Client: The binder covers a patch of strands and neighbouring loops on a Csu type fimbrial protein from Enterobacteriaceae. The target sequence is: MKMKYQLTVLLPVYAALLSHAHADSTSFAVRLTITPTCTISAVPADDVDFGSHSSASGSLTAQGGLTANCTNGTDYEITLDNGSHFNAGSRRMAGQDTTNDGEYVPYSLYTDAARNTLWDDNALSGTGTGSNQLIPLYASISSANFKAGNYLDTVTATVTY

The starting design is a 63-residue minibinder: VLEGETDEERKARLREKYRKVRKALKQLQKDLKTAAGEQRALYRELIAMAKKKLKEIREELAQ

This is the structural model for those sequences.
């Protein structure tokens, strides 16, 4: 009985297994370019509306929103202009009727529900998600004691990216 | 009520405002479906406000 033949047979098999990868390969590029984009719109229906109140109502609040949609991962800034009737550091709504012509109601816009942070000359920063993002708008007037009638201002929001 | 406005002009203005707010409400409800985190609460708040506004406009139109 001789075990030496079993060891000799195994050596060629191991050598054959170590030498067998025969392949040729090439590569080609697959390319895409995605450009960053942003959109902005007012919500709901473009109004921050204090509603109808008596001149004795005191202070009032209102709320609105903007919708931003920026490419995922795109940093952006939102600025508000000062409106059409800015004076002495304050946004104002202008009287629209003959009875309140030349009358103005000062108002403030804020970034937070508590109305502690003015949305004045400073930009609001964000990062796109590739979907709609709601940006809340908060507003106040300190007094409703003005001439009766309708009041209006227009504020332009701009997204920069 | 706007100065110098006829009843027909008032109703036309209110119907147009109703249409705009209703369109905004539909968009808010659509966006709520995919919203997450704190965004969901913000959408619900604005949705509630839009619904209240539609009710107010309907009441004004009935006058």
């Amino acid at each position: 009985m001789k075990m030496k033949y079993q060891l000799t047979v195994l050596l060629p098999v191991y050598a054959a297994l170590l030498s067998h990868a025969h392949a040729d390969s090439t590569s080609f590029a697959v390319r895409l370019t995605i450009t960053p984009t942003c959109t902005i719109s007012a919500v709901p229906a473009d109004d921050v509306d204090f509603g109808s109140h008596s001149s004795a109502s005191g202070s009032l609040t209102a709320q609105g929103g903007l919708t931003a949609n920026c490419t995922n991962g795109t940093d952006y800034e939102i600025t508000l202009d000062n409106g059409s009737h800015f004076n002495a550091g304050s946004r104002r709504m202008a009287g629209q009727d003959t009875t309140n012509d030349g009358e103005y109601v000062p108002y403030s816009l804020y970034t937070d529900a508590a109305r502690n942070t003015l949305w004045d000359d400073n930009a609001l920063s964000g990062t796109g998600t590739g979907s709609n993002q709601l940006i809340p708008l908060y507003a106040s007037i300190s007094s409703a004691n003005f001439k009766a009638g309708n009041y209006l201002d227009t504020v332009t929001a701009t997204v920069t990216y | 009520v706007l100065e110098g406005e006829t009843d027909e002009e008032r109703k036309a203005r209110l119907r147009e405002k109703y249409r705009k707010v209703r369109k905004a409400l539909k968009q808010l409800q659509k966006d709520l479906k995919t919203a997450a985190g704190e965004q969901r609460a913000l959408y619900r708040e604005l949705i509630a406000m839009a619904k209240k506004k539609l009710k107010e406009i309907r009441e004004e139109l009935a006058q």

How do they meet?

Consultant: The binder lays two helices across that patch, while its N-terminal loop reaches the target's Asp97, Thr98 and Asn150. Every structure and binding effect here is computed rather than measured, and reflects how a structure prediction model judges the interface.

Client: What does the substitution Leu42→Tyr do in the binder's second helix?

Consultant: It is predicted to be neutral. Leu42 rests on target Pro136, whereas the tyrosine hydrogen-bonds to target Thr67 and lies against Asn132, Gln133 and Leu134. The binder shifts, and its N-terminal contacts rearrange. Gains and losses seem to cancel, and the starting design remains the best design so far.

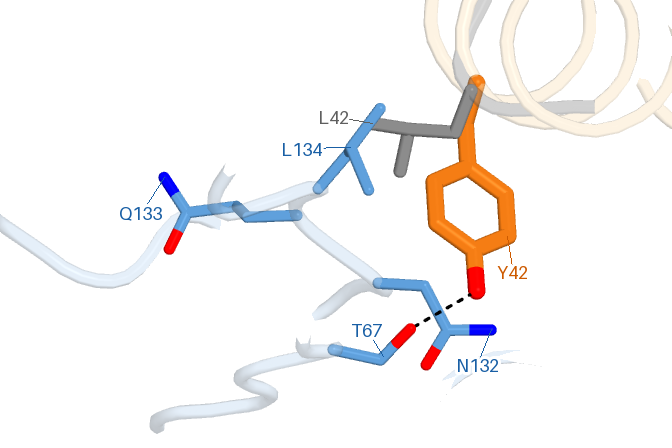
Leu42→Tyr near target Thr67, Asn132, Gln133 and Leu134, with the old binder laid onto the new pose, the old side chain gray, the new one orange and target residues blue. In every panel, a dashed line is a polar contact in that particular model; the text goes by what most predictions agree on, which may be fewer bonds.

Client: What about Glu3→Lys, Lys20→Val and Met49→Leu together?

Consultant: The modelled interface deteriorates. Binder Glu3 hydrogen-bonds to target Thr98, Met49 packs against target Gln63, and Lys20 only grazes target Ala45. Lysine might seem a better neighbour for the target's acidic Asp97, but the variant cannot be placed reliably, and no single substitution can be blamed.

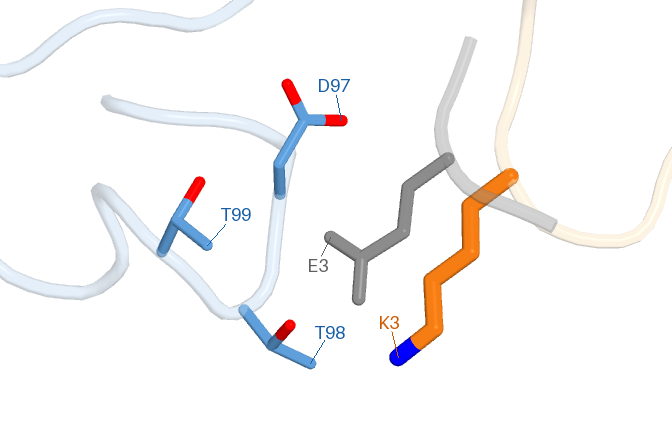
Glu3→Lys beside target Asp97, Thr98 and Thr99.

Client: And Ala24→Leu, Leu42→Met and Leu46→Ile?

Consultant: They are predicted to destabilize the complex severely. Ala24, in the first helix, sits against target Pro44 and Ala45; Leu42 covers target Pro136, and Leu46 meets target Gln63, Gly64 and Leu134. Reshaping these nonpolar side chains together may spoil the fit, though no dependable pose emerges to show how.

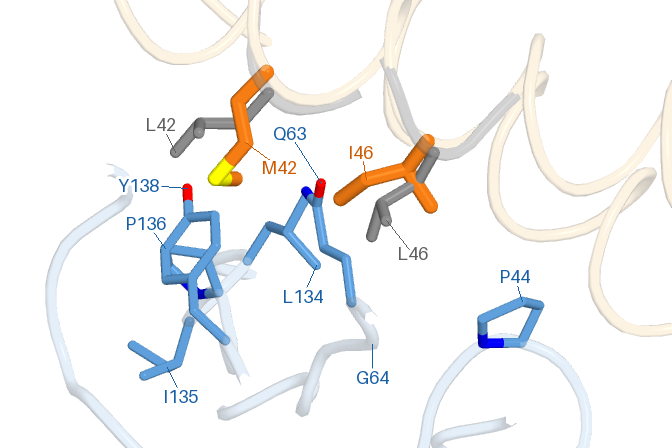
Leu46→Ile and Leu42→Met, laid onto the earlier pose, near target Gln63, Gly64, Leu134 and Pro136.

Client: How do Val1→Glu, Glu3→Val and Asp31→His fare?

Consultant: The set is predicted to be deleterious. Binder Val1 hydrogen-bonds through its backbone to target Asn150, and Asp31, in the first helix, bonds to target Asn132. Valine at position 3 cannot reproduce glutamate's side-chain hydrogen bonding at target Thr98. That may contribute, but the new placement is uncertain.

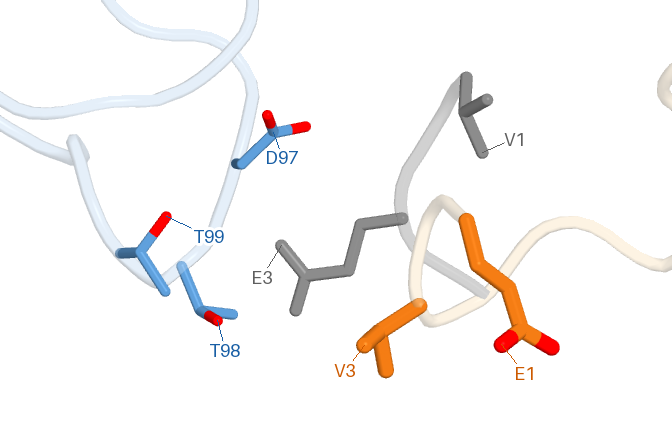
Glu3→Val and Val1→Glu, laid onto the earlier pose, near target Asp97, Thr98 and Thr99.

Client: What happens with Glu3→Phe alone?

Consultant: The modelled interface deteriorates, and the binder has no trustworthy position. Phenylalanine removes the like charge beside target Asp97, but also the carboxylate that can bond to target Thr98. I infer that polar contact with this loop is worth more than relief from repulsion.

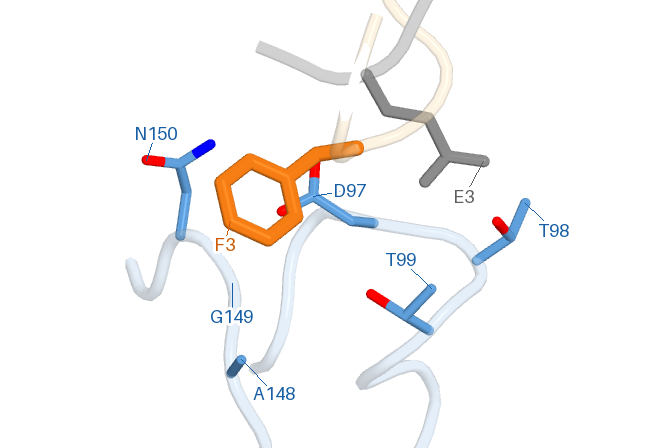
Glu3→Phe near target Asp97, Thr98, Thr99 and Asn150.

Client: What of Ala24→Val, Leu42→Ala and Glu45→Gln?

Consultant: These are predicted to be strongly deleterious. Valine adds bulk where Ala24 meets target Pro44 and Ala45, alanine shortens the side chain over target Pro136, and Glu45 has only a marginal contact with target Gln63 to lose. Crowding or lost packing could be responsible, but the pose is too uncertain to tell.

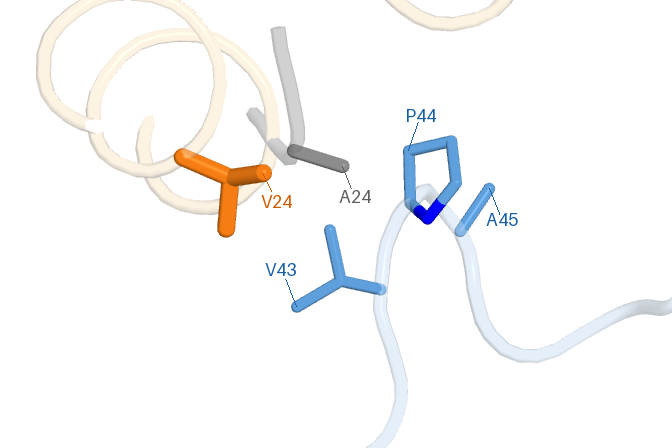
Ala24→Val beside target Val43, Pro44 and Ala45.

Client: And Leu46→Phe?

Consultant: The modelled interface improves greatly. The ring keeps leucine's contacts with target Gln63, Gly64 and Leu134, and extends to Asp46, Gly65 and Pro136. Glycines have no side chains, so they probably offer exposed backbone on which a flat ring can lie. Binder Val21 also gains packing against target Ala45, and binder Gln39 against target Gln133. This becomes the best design so far.

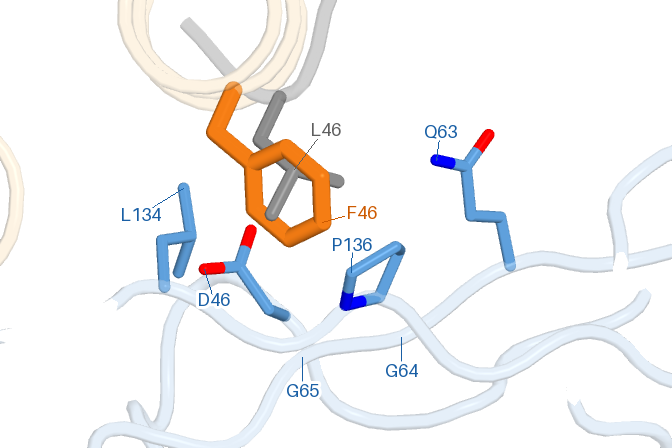
Leu46→Phe among target Asp46, Gln63, Gly64, Gly65, Leu134 and Pro136.

Client: From there, what does Phe46→Trp do?

Consultant: It is predicted to destabilize the complex. Tryptophan still covers target Gly64, Gly65 and Leu134 and reaches Val43, but loses Asp46, Gln63 and Pro136. The larger ring system apparently has to sit differently, so being aromatic is not enough.

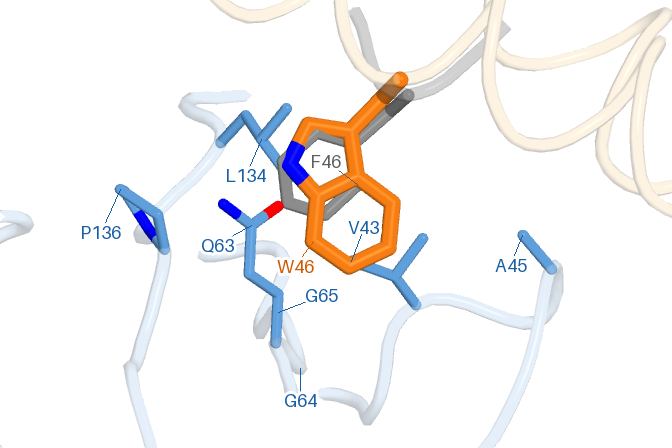
Phe46→Trp near target Val43, Gly64, Gly65, Leu134 and Pro136.

Client: And Phe46→Asn?

Consultant: The prediction is that this is deleterious. Of phenylalanine's partners, asparagine retains only target Leu134. A short polar side chain probably leaves the glycine surface and Pro136 poorly covered, so Phe46 stays.

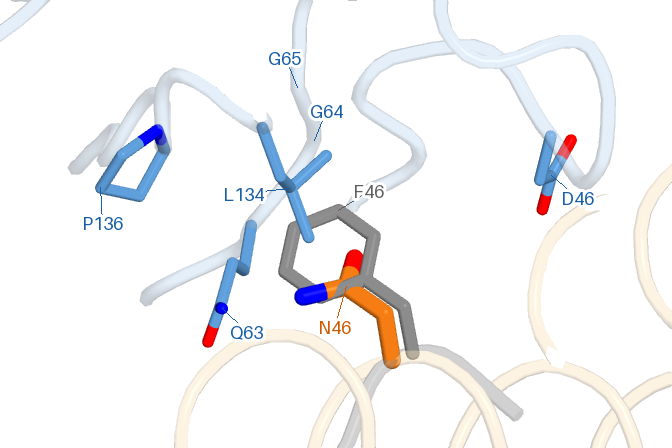
Phe46→Asn near target Gly64, Gly65, Leu134 and Pro136.

Client: What about Lys20→Glu, Arg22→Glu and Leu28→Tyr in the first helix?

Consultant: Together they are predicted to stabilize the complex. Leu28 only brushes target Leu134 in the best design so far, whereas Tyr28 packs against it and hydrogen-bonds to target Asp46. Glu20 settles against target Pro44, which lysine hardly reaches, and position 22 has no lasting target contact either way. Binder Lys53 trades its salt bridge with target Asp49 for one with Asp46 and bonds to the Ala45 backbone, while Phe46 loses target Gln63.

Tyrosine's ring and hydroxyl plausibly suit this mixed surface, but its contribution is not isolated. All three substitutions are carried forward into the new best design so far.

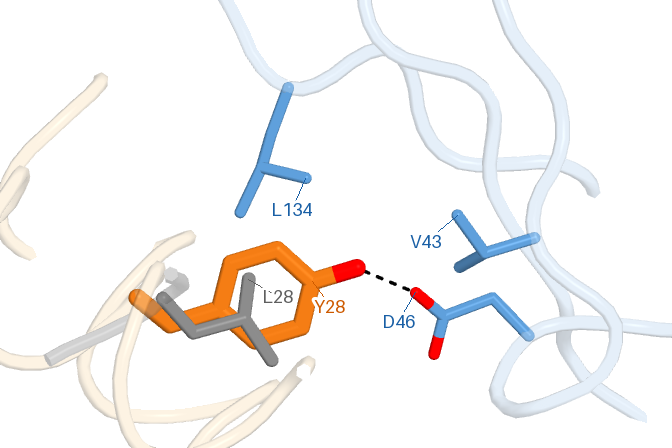
Leu28→Tyr near target Val43, Asp46 and Leu134.

Client: How do Leu2→Ile, Gln39→Arg and Tyr43→Trp compare with that?

Consultant: The modelled interface deteriorates sharply, leaving no credible pose. Leu2 scarcely meets target Asn150, but Gln39 and Tyr43, in the second helix, both pack against target Leu134 and hydrogen-bond to the target backbone, at Leu134 and Asn132 respectively. Bulkier replacements may fail to preserve that geometry.

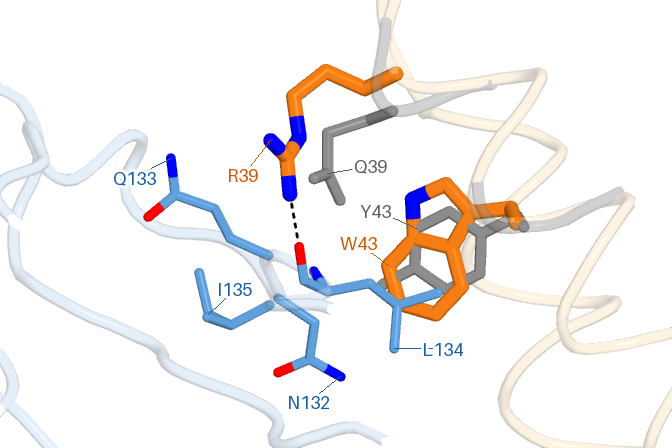
Tyr43→Trp and Gln39→Arg beside target Asn132, Gln133 and Leu134.

Client: And Glu3→His, Tyr43→Leu and Phe46→Leu?

Consultant: A large destabilization of the complex is predicted. The binder gives up its carboxylate near target Thr98, its hydroxyl near the target's Asn132 backbone, and its ring over target Gly64 and Gly65. Without a reliable placement, these possible costs cannot be separated.

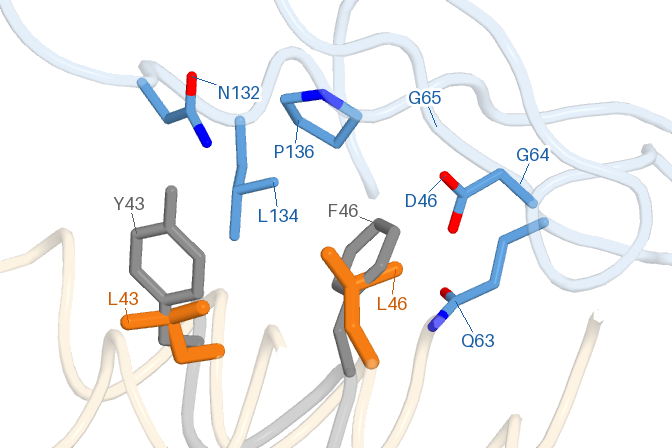
Phe46→Leu and Tyr43→Leu near target Gly64, Gly65, Asn132, Leu134 and Pro136.

Client: What does Phe46→Leu do by itself?

Consultant: It is predicted to be highly deleterious. Leucine keeps only target Leu134, losing Asp46, Gly64, Gly65 and Pro136. Binder Tyr28 also loses its packing on target Leu134, and binder Tyr43 and Lys53 lose their hydrogen bonds to the target backbone. This suggests that the phenyl ring helps hold its neighbours in place.

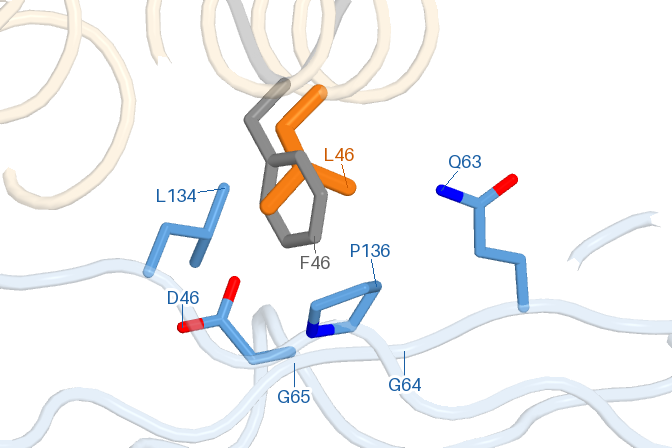
Phe46→Leu near target Asp46, Gly64, Gly65, Leu134 and Pro136.

Client: And Leu42→Ala alone?

Consultant: The modelled interface deteriorates. Leucine packs against target Pro136, while alanine only skims Pro136 and Leu134, and binder Lys53 loses its salt bridge to target Asp46. Since tyrosine is tolerated in the starting design, position 42 seems to need enough bulk to reach the target, rather than leucine specifically.

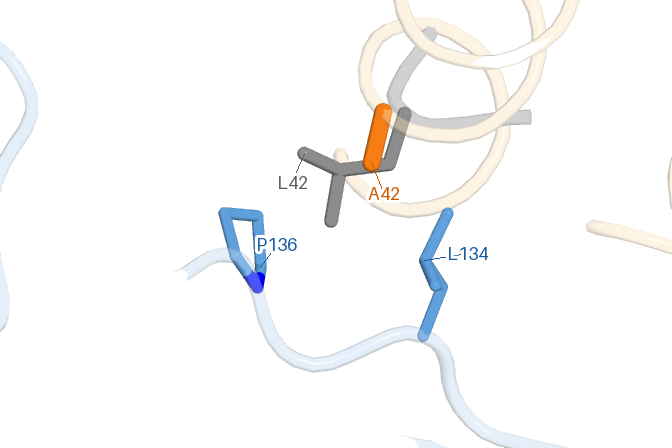
Leu42→Ala beside target Leu134 and Pro136.

Client: What about Leu2→Arg, Tyr43→Phe and Phe46→Arg?

Consultant: They are predicted to destabilize the complex greatly. Leu2 has little contact to lose, but Phe43 lacks the hydroxyl for bonding to the target's Asn132 backbone, and Arg46 brings a flexible, charged side chain to the position facing target Leu134 and Pro136. Either could matter, though the resulting pose is unresolved.

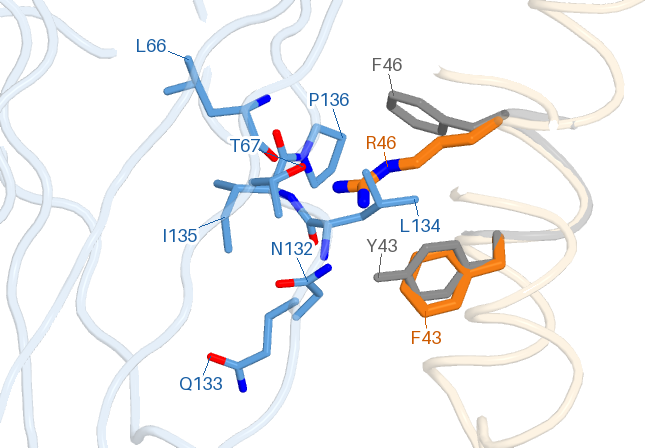
Phe46→Arg and Tyr43→Phe, laid onto the earlier pose, near target Asn132, Leu134 and Pro136.

Client: And Leu2→Arg with Gln27→Met and Gln39→Lys?

Consultant: The modelled interface deteriorates markedly. Positions 2 and 27 make only glancing contacts before and after. Lys39, however, loses glutamine's packing on target Gln133 and Leu134 and its bond to the Leu134 backbone, and binder Lys53 loses its salt bridge to target Asp46. Position 39 is the likeliest cause, though it does not change alone.

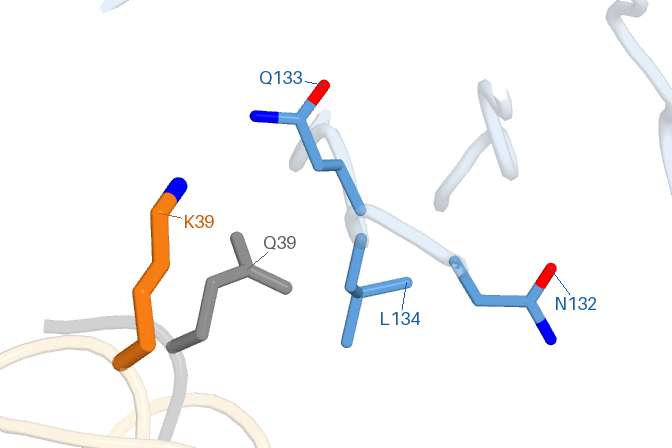
Gln39→Lys beside target Asn132, Gln133 and Leu134.

Client: How do Gln39→Trp, Tyr43→Leu and Lys53→Asp fare?

Consultant: The combination is predicted to be severely deleterious. It replaces the residues that bond to the target backbone at Leu134, Asn132 and Ala45. Asp53 also puts a negative charge where lysine pairs with target Asp46. Repulsion is plausible, but no convincing pose is available to confirm it.

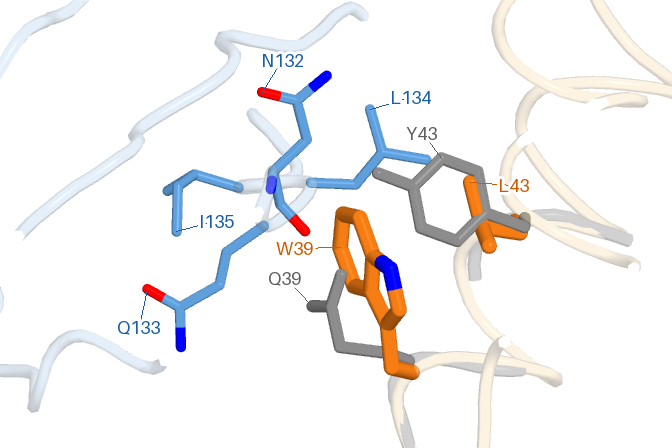
Gln39→Trp and Tyr43→Leu, laid onto the earlier pose, near target Asn132, Gln133 and Leu134.

Client: What about Glu3→Ser, Gln39→Glu and Lys53→Arg?

Consultant: These are predicted to destabilize the complex substantially. Ser3 makes a backbone hydrogen bond with target Asp97 but loses Thr98. Glu39 loses the bond to the target's Leu134 backbone, perhaps because a carboxylate cannot donate hydrogen bonds as an amide can. Arg53 bonds to the target backbone at Ala45 and Asp47, but lacks the Asp46 salt bridge. Even similar-looking replacements change the contacts, though the blame cannot be apportioned.

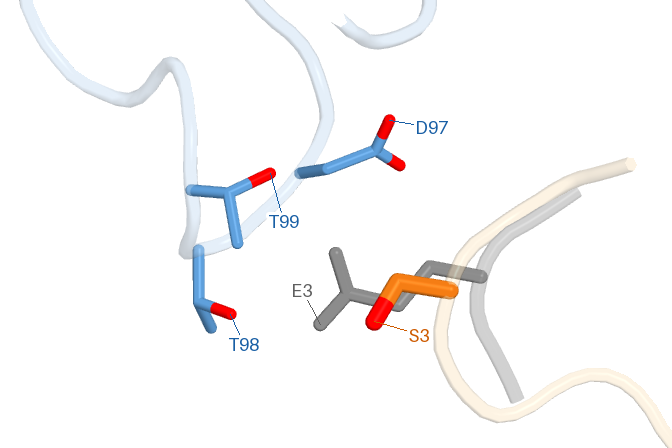
Glu3→Ser beside target Asp97, Thr98 and Thr99.

Client: Which design comes out best overall?

Consultant: The one carrying Lys20→Glu, Arg22→Glu, Leu28→Tyr and Leu46→Phe. Its modelled interface is much improved over the start and is predicted with confidence. Its sequence is: VLEGETDEERKARLREKYREVEKALKQYQKDLKTAAGEQRALYREFIAMAKKKLKEIREELAQ

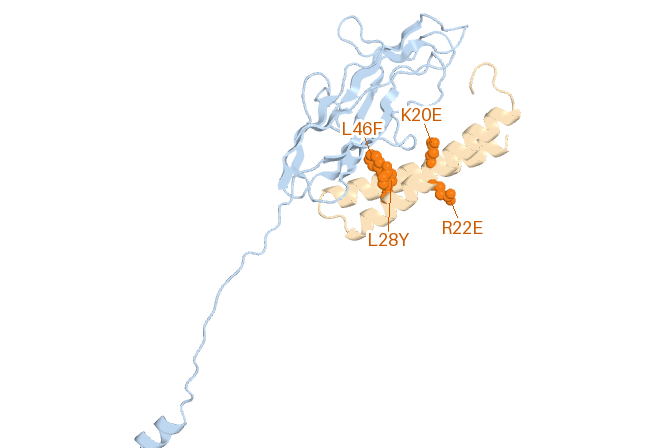
The whole final complex, with the target pale blue, the binder pale orange and side chains that differ from the start as orange spheres.

Client: So what does this target want from a binder?

Consultant: Above all, the predictions favor phenylalanine at binder position 46, spread over target Gly64, Gly65, Leu134 and Pro136; leucine, asparagine and tryptophan all serve less well. Beside it, they favor a sizeable side chain at 42, and a polar Glu3 over phenylalanine at the target's Thr98 loop.

The other preferences rest on combined substitutions and are less certain. The favored design surrounds target Leu134 with side chains that both pack and hydrogen-bond: binder Tyr28, Gln39 and Tyr43. It also pairs binder Lys53 with target Asp46 and Lys17 with target Asp49. The predictions argue against shrinking position 42 to alanine and, more tentatively, against enlarging Ala24, charging position 39, removing the Tyr43 hydroxyl or placing an acid at 53.